# A nanobody against a DUF4242 domain protein, mutation by mutation

A tryptophan stands out at this binding site, a broad aromatic ring at one end of a helical stretch that runs from acidic residues into hydrophobic ones. The target is a DUF4242 domain-containing protein from a Dehalococcoidia bacterium, possibly just one domain of it, and the binder is a 125-residue nanobody. All structures and binding effects here are computed, not measured.

Target sequence: MGLYKVRRVVGELAQDEVDAAALRSIWCLSDYPNVTWHHSMWDKEAGELICLYEAPNEEIIREHAEAARLPCDEVREVSFIDPQEYLHG

Starting nanobody: EVQLLESGGGLVQPGGSLRLSCAASGRTSSIFAIGWFRQAPGKGREFVATIFPIGDVTYYGDSVKGRFTISRDNSKNTAYLQMNSLRAEDTAVYYCAADDQGATSFTAPEEYNYWGQGTQVTVSS

Backbone model:
Amino acid sequence: MGLYKVRRVVGELAQDEVDAAALRSIWCLSDYPNVTWHHSMWDKEAGELICLYEAPNEEIIREHAEAARLPCDEVREVSFIDPQEYLHG
Amino acid sequence: EVQLLESGGGLVQPGGSLRLSCAASGRTSSIFAIGWFRQAPGKGREFVATIFPIGDVTYYGDSVKGRFTISRDNSKNTAYLQMNSLRAEDTAVYYCAADDQGATSFTAPEEYNYWGQGTQVTVSS
């Protein structure tokens, strides 16, 4: 299991198109019980989504993207840094 | 492979309420979105509301927000449209629609591949 950043070049989207993409992602995840979608960031000016997933490997993330008809321009294993872990004195 | 049957239309006074039903049959487990559109004479089909079985997430057209509520009963494969505070401009044929392909825009009628025959709603004194 690893944490993955997924960059998706989506161009200019309306809000309902982003909502539909999110719902397709969730709909397809029923076939991938070992994949968890955490968050996504929508950079409207750049026309990009940056999505954060937990998954066994990069290949499963690419398979899910194909099933959900989502762009999958870059997949990188990353680590999460949480400021809260540093704030207890 | 999915059949949709609307019911519950009729004549109602302004300010009144109606509840429409959409019974789905066939391969209902493959439905991504089920929703309602309406068509007044001489106009195109207007988005009214959509519900996604995943999480029962709902969306509404601006003209009906706060007055209409979409819901569903999974055990009966039926979606409902509760229409409150009805106005003359709500007069239309209401169509149930379903999408099993994963729409890229759920407000666009062309994204839905199954349609009912429609039920007339008339709001008049």

Numbering runs sequentially along each chain rather than following an antibody scheme. The target's helical surface presents Asp16, Glu17, Asp19, Ala20, Leu23, Arg24, Ile26 and Trp27, and a loop adds Arg69. The nanobody's CDR1 and CDR2 cover the hydrophobic part, while CDR3 reaches Asp16 and the arginines. Each step modifies the template, meaning the best design so far.

## Step 1: F32M

As a result of F32M, predicted affinity falls sharply. Phe32, in the binder's CDR1, lies against the target's Leu23, Arg24 and Trp27. With methionine, the complex cannot be modelled reliably, so there are no new contacts to interpret. A flexible chain is presumably a poor substitute for a flat ring spanning these side chains. Phe32 stays.

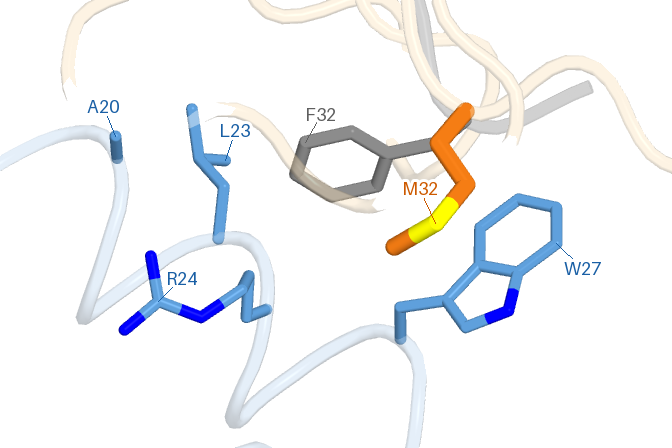
F32M beside target Ala20, Leu23, Arg24 and Trp27, with the old side chain in gray, the new one in orange and target residues in blue. Each close-up shows one of several predicted models, with close polar atoms joined by dashes; a bond that most other predictions lack is treated as absent in the text.

## Step 2: T104Y

With T104Y, predicted affinity improves on the template. Thr104 in CDR3 only grazes the target. Tyrosine rests against the target's Arg24 and Arg69 and hydrogen-bonds to the latter. Aromatic rings pair well with arginine, and the hydroxyl offers a polar partner, which probably accounts for the gain. Tyr104 joins the template.

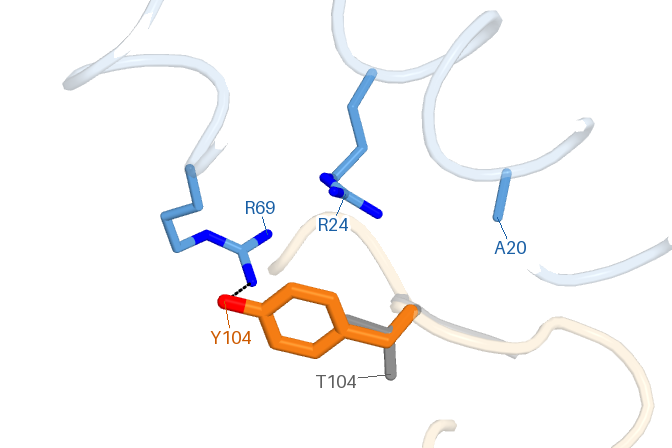
T104Y with target Ala20, Arg24 and Arg69.

## Step 3: V57T

When it comes to V57T, modelled binding gets worse. Val57 in CDR2 sits against the target's Leu23, a contact that threonine all but loses. The side chains are similar in shape, so the likely trouble is a hydroxyl replacing a methyl next to a nonpolar surface. Valine is kept.

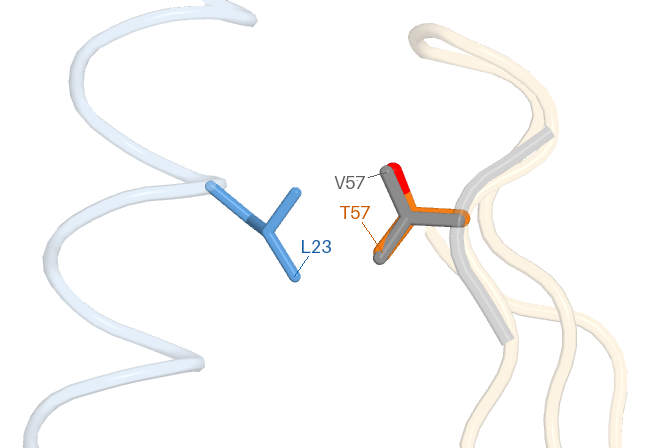
V57T with target Leu23.

## Step 4: I54V/T107I

As a result of I54V/T107I, predicted affinity rises. In CDR2, Val54 keeps the contacts that isoleucine makes with the target's Ile26 and Trp27. In CDR3, Ile107 gives up threonine's hydrogen bond to the target's Asp16 but still leans against that residue. That bond is evidently dispensable in this combination, though neither mutation can be credited separately. Both are carried forward.

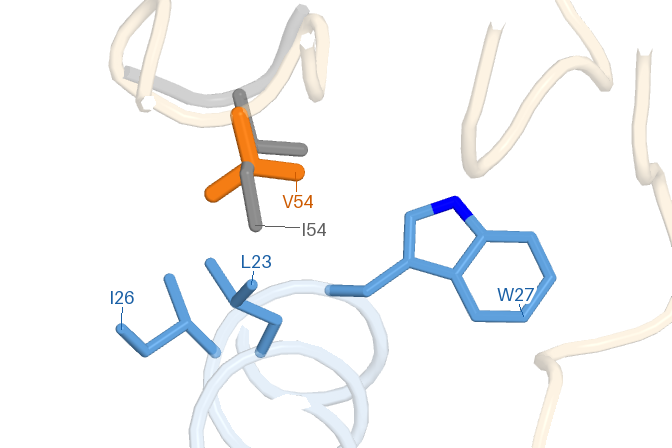
I54V with target Leu23, Ile26 and Trp27.

## Step 5: Y59W

Predicted affinity with Y59W marks a decline from the template. Tyr59 in CDR2 now touches both Asp19 and Leu23 of the target. Tryptophan stays against Asp19 and adds a hydrogen bond to it, but loses Leu23. The exposed polar bond may be worth less than the hydrophobic contact it replaces. Tyr59 remains.

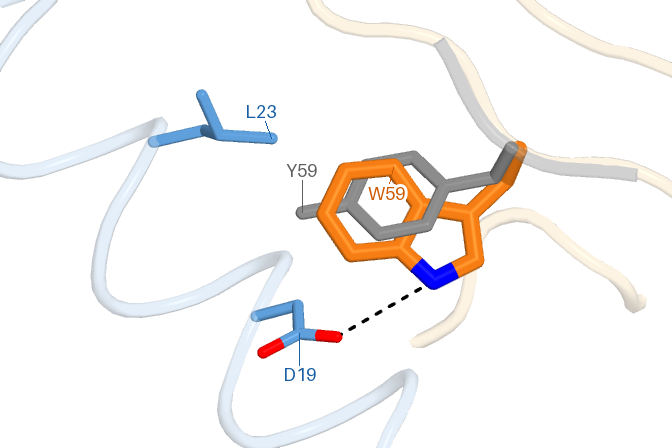
Y59W with target Asp19 and Leu23.

## Step 6: F32L

As for F32L, modelled binding gets much worse. Of phenylalanine's partners on the target, leucine retains Trp27 but loses Leu23 and Arg24, and the binder's Val57 also comes away from Leu23. Taken with methionine, this suggests that the position needs the breadth of a ring as well as hydrophobicity. The template keeps Phe32.

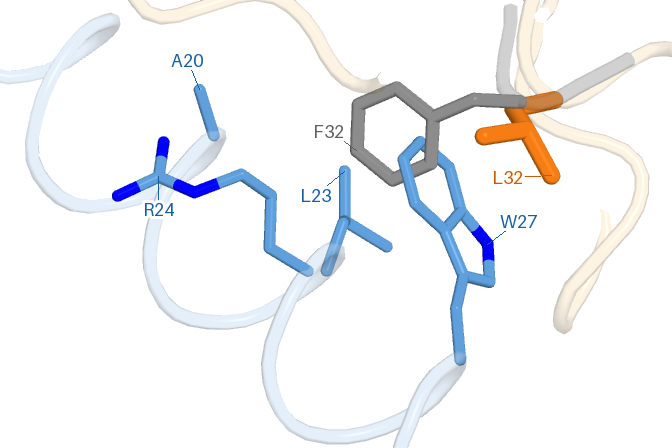
F32L with target Ala20, Leu23, Arg24 and Trp27.

## Step 7: Q101E/Y104W

As a result of Q101E/Y104W, some affinity is predicted to be lost. Glu101 in CDR3 preserves glutamine's backbone hydrogen bond to the target's Arg69, but its charge yields no salt bridge. Trp104 lies against Arg24 and Arg69 without tyrosine's hydrogen bond, and the binder's Tyr59 slips off Leu23. The missing bond is a plausible cause, although the pair does not isolate it. Neither mutation is kept.

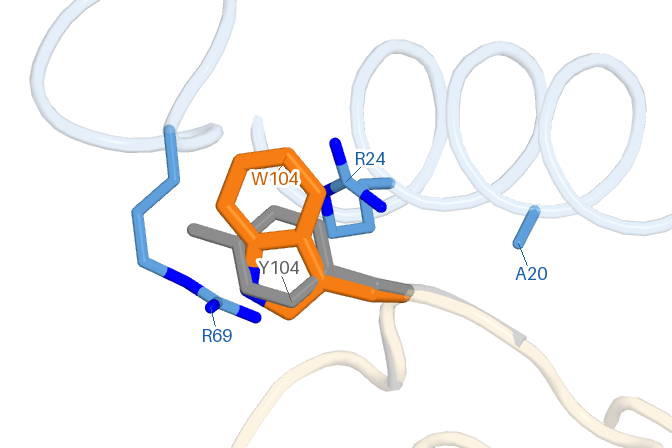
Y104W with target Ala20, Arg24 and Arg69.

## Step 8: Y104T/I107S

Predicted affinity with Y104T/I107S falls far below the template's. Returning to Thr104 gives up the close fit against the target's arginines and the hydrogen bond to Arg69. Ser107 hydrogen-bonds to the target's Asp16 in place of isoleucine's nonpolar contact. Step 2 makes the loss of tyrosine a likely contributor, while serine's share is unknown. The template is unchanged.

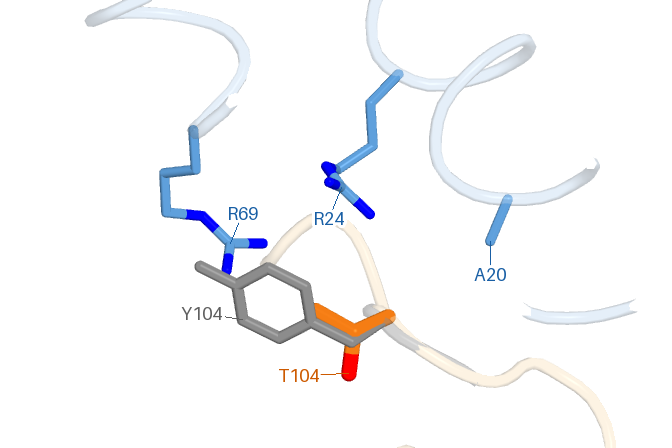
Y104T with target Ala20, Arg24 and Arg69.

## Step 9: Y104W

Turning to Y104W alone, modelled binding gets worse. Here the indole merely brushes the target's Glu17, Ala20, Arg24 and Arg69. Its packing differs from step 7, but in both models the hydrogen bond to Arg69 is absent. Tyrosine's particular shape and hydroxyl seem to matter more than aromatic bulk, and it stays.

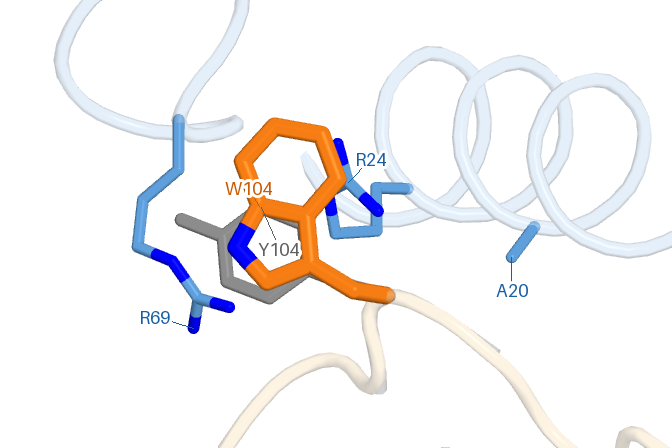
Y104W with target Ala20, Arg24 and Arg69.

## Step 10: S105L

As a result of S105L, predicted affinity drops. Ser105 in CDR3 hydrogen-bonds to the target's Asp16, whereas leucine cannot do so with its side chain and only skims Asp16 and Glu17. The binder's Ile107 also loses Asp16, and Tyr59 exchanges its Leu23 contact for a hydrogen bond to Asp19. A small polar residue appears better suited to this acidic patch, so serine is retained.

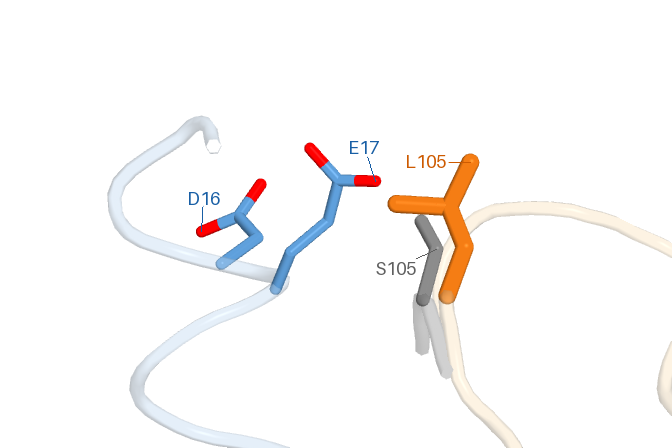
S105L with target Asp16 and Glu17.

## Step 11: I31R/F106L

For I31R/F106L, the prediction is a decline in affinity from the template. Ile31 in CDR1 hardly reaches the target's Trp27, while arginine lies against it and makes a backbone hydrogen bond. In CDR3, Phe106 touches the target's Asp16 and Asp19; leucine instead touches Asp19 and Ala20, with a backbone hydrogen bond to Asp16.

Elsewhere in the binder, Pro53 gains contact with Trp27 and Tyr59 bonds to Asp19, but Phe32 loses Leu23, Arg24 and Trp27. That loss probably outweighs the additions, whichever mutation causes it. Both are discarded.

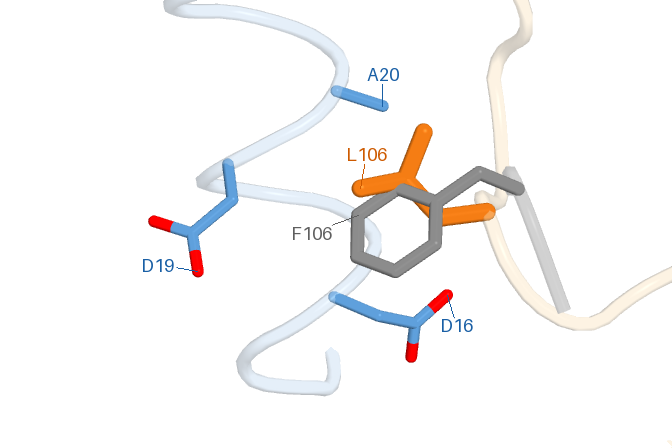
F106L with target Asp16, Asp19 and Ala20.

## Step 12: A103L

When it comes to A103L, modelled binding gets better. This CDR3 residue makes a backbone hydrogen bond to the target's Arg24 as either alanine or leucine, so the contacts do not explain the gain. Leucine might steady the loop, but that is conjecture. Leu103 enters the template.

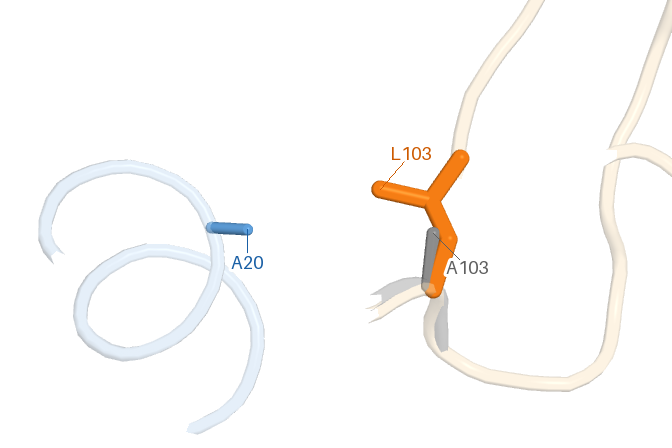
A103L with target Ala20.

## Step 13: Y104T/I107S

As a result of Y104T/I107S, now on the Leu103 template, predicted affinity falls, though less steeply than in step 8. Thr104 again loses tyrosine's hold on the target's Arg24 and Arg69, and Ser107 again bonds to Asp16. That bond does not make up the difference in either background. Tyr104 and Ile107 stay.

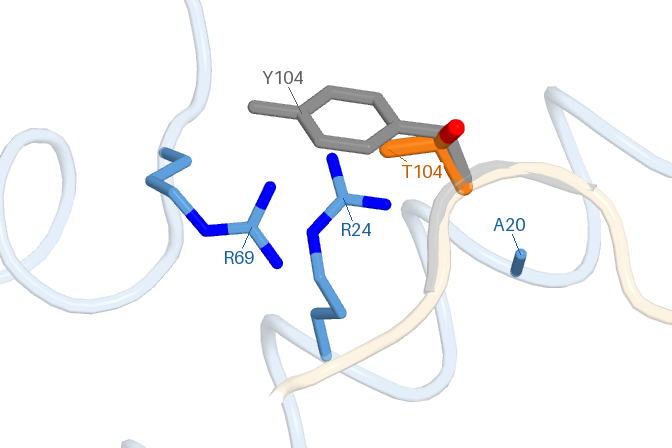
Y104T with target Ala20, Arg24 and Arg69.

## Step 14: Y59T

Predicted affinity with Y59T slips below the template's. Threonine makes no consistent contact with the target, giving up both Asp19 and Leu23, and the binder's Val54 loses Trp27. It is probably too short, while tryptophan has the length but apparently the wrong shape to keep Leu23. Tyrosine is retained.

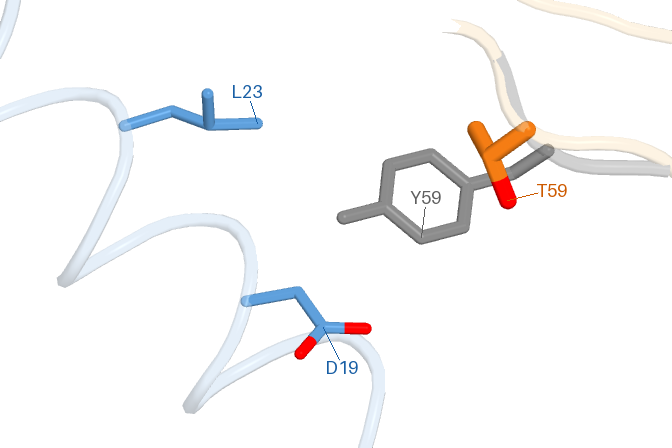
Y59T with target Asp19 and Leu23.

## Step 15: F52Y

As for F52Y, modelled binding gets far worse. Either ring at this CDR2 position rests on the target's Leu23, so the contacts alone leave the loss unexplained. The added hydroxyl may be crowded, or buried without a partner. Phe52 stays.

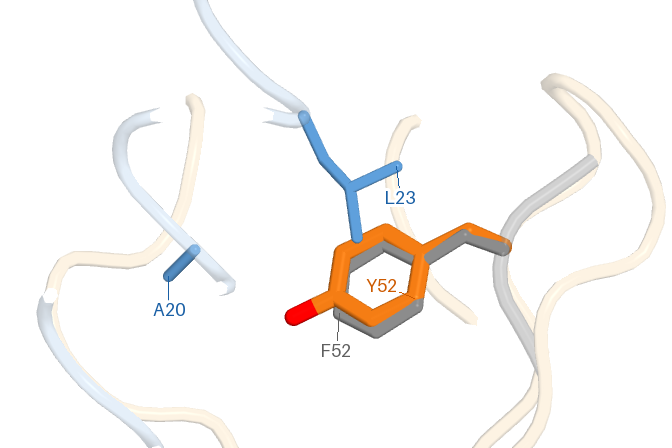
F52Y with target Ala20 and Leu23.

## Step 16: G102Y/S105R

As a result of G102Y/S105R, predicted affinity falls steeply. Tyr102 in CDR3 keeps glycine's backbone hydrogen bond to the target's Arg69, adds contacts with Arg24, Trp27, Cys28 and Arg69, and hydrogen-bonds to Trp27. Arg105 replaces serine's bond to Asp16 with salt bridges to Asp16 and Glu17, also lying against the latter.

These richer contacts do not account for the outcome. The loop may need glycine's flexibility, or may lack room for such large side chains, and the two mutations cannot be separated. Neither is adopted.

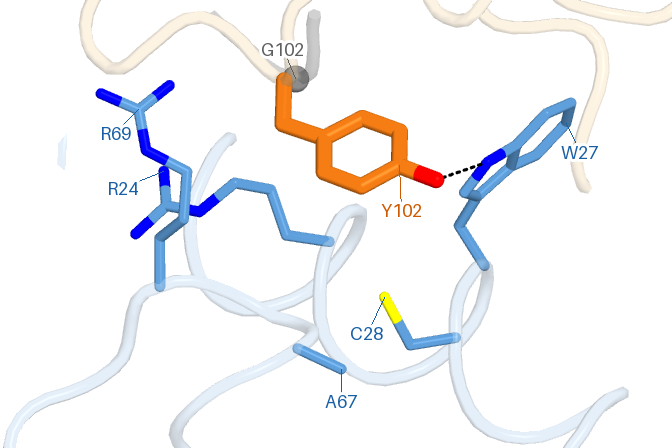
G102Y with target Arg24, Trp27, Cys28, Ala67 and Arg69.

## The final design

The best design is the template from step 12, carrying I54V, A103L, T104Y and T107I. It is predicted to bind far better than the starting nanobody, with a confidently modelled interface.

Final nanobody: EVQLLESGGGLVQPGGSLRLSCAASGRTSSIFAIGWFRQAPGKGREFVATIFPVGDVTYYGDSVKGRFTISRDNSKNTAYLQMNSLRAEDTAVYYCAADDQGLYSFIAPEEYNYWGQGTQVTVSS

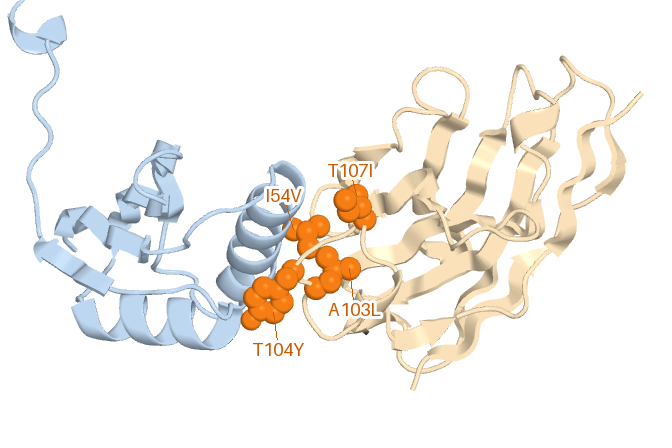
The whole final complex, with the target in pale blue, the binder in pale orange and side chains that differ from the start as orange spheres.

## What this target wants from a binder

The predictions favor close, largely nonpolar coverage of the target's Leu23, Ile26 and Trp27. On the binder, that means phenylalanine at 32 and 52, valine at 57, a branched aliphatic residue at 54, and Tyr59 spanning Asp19 and Leu23. Aliphatic replacements at 32 and an added hydroxyl at 52 carry large predicted penalties, and a hydroxyl at 57 is also unfavorable.

At the target's Arg24 and Arg69, the models favor Tyr104, which combines ring contact with a hydrogen bond, alongside backbone hydrogen bonds at binder positions 101 to 103. Leucine is preferred to alanine at 103, for reasons that remain unclear. At the target's Asp16, they favor a small hydrogen-bonding side chain at 105, flanked in the best design by Phe106 and Ile107, whose individual contributions are untested.

Above all, the predictions argue against adding bulk or polar bonds for their own sake. Several designs gain contacts yet lose predicted affinity, often while loosening the binder's hold on the target's Leu23.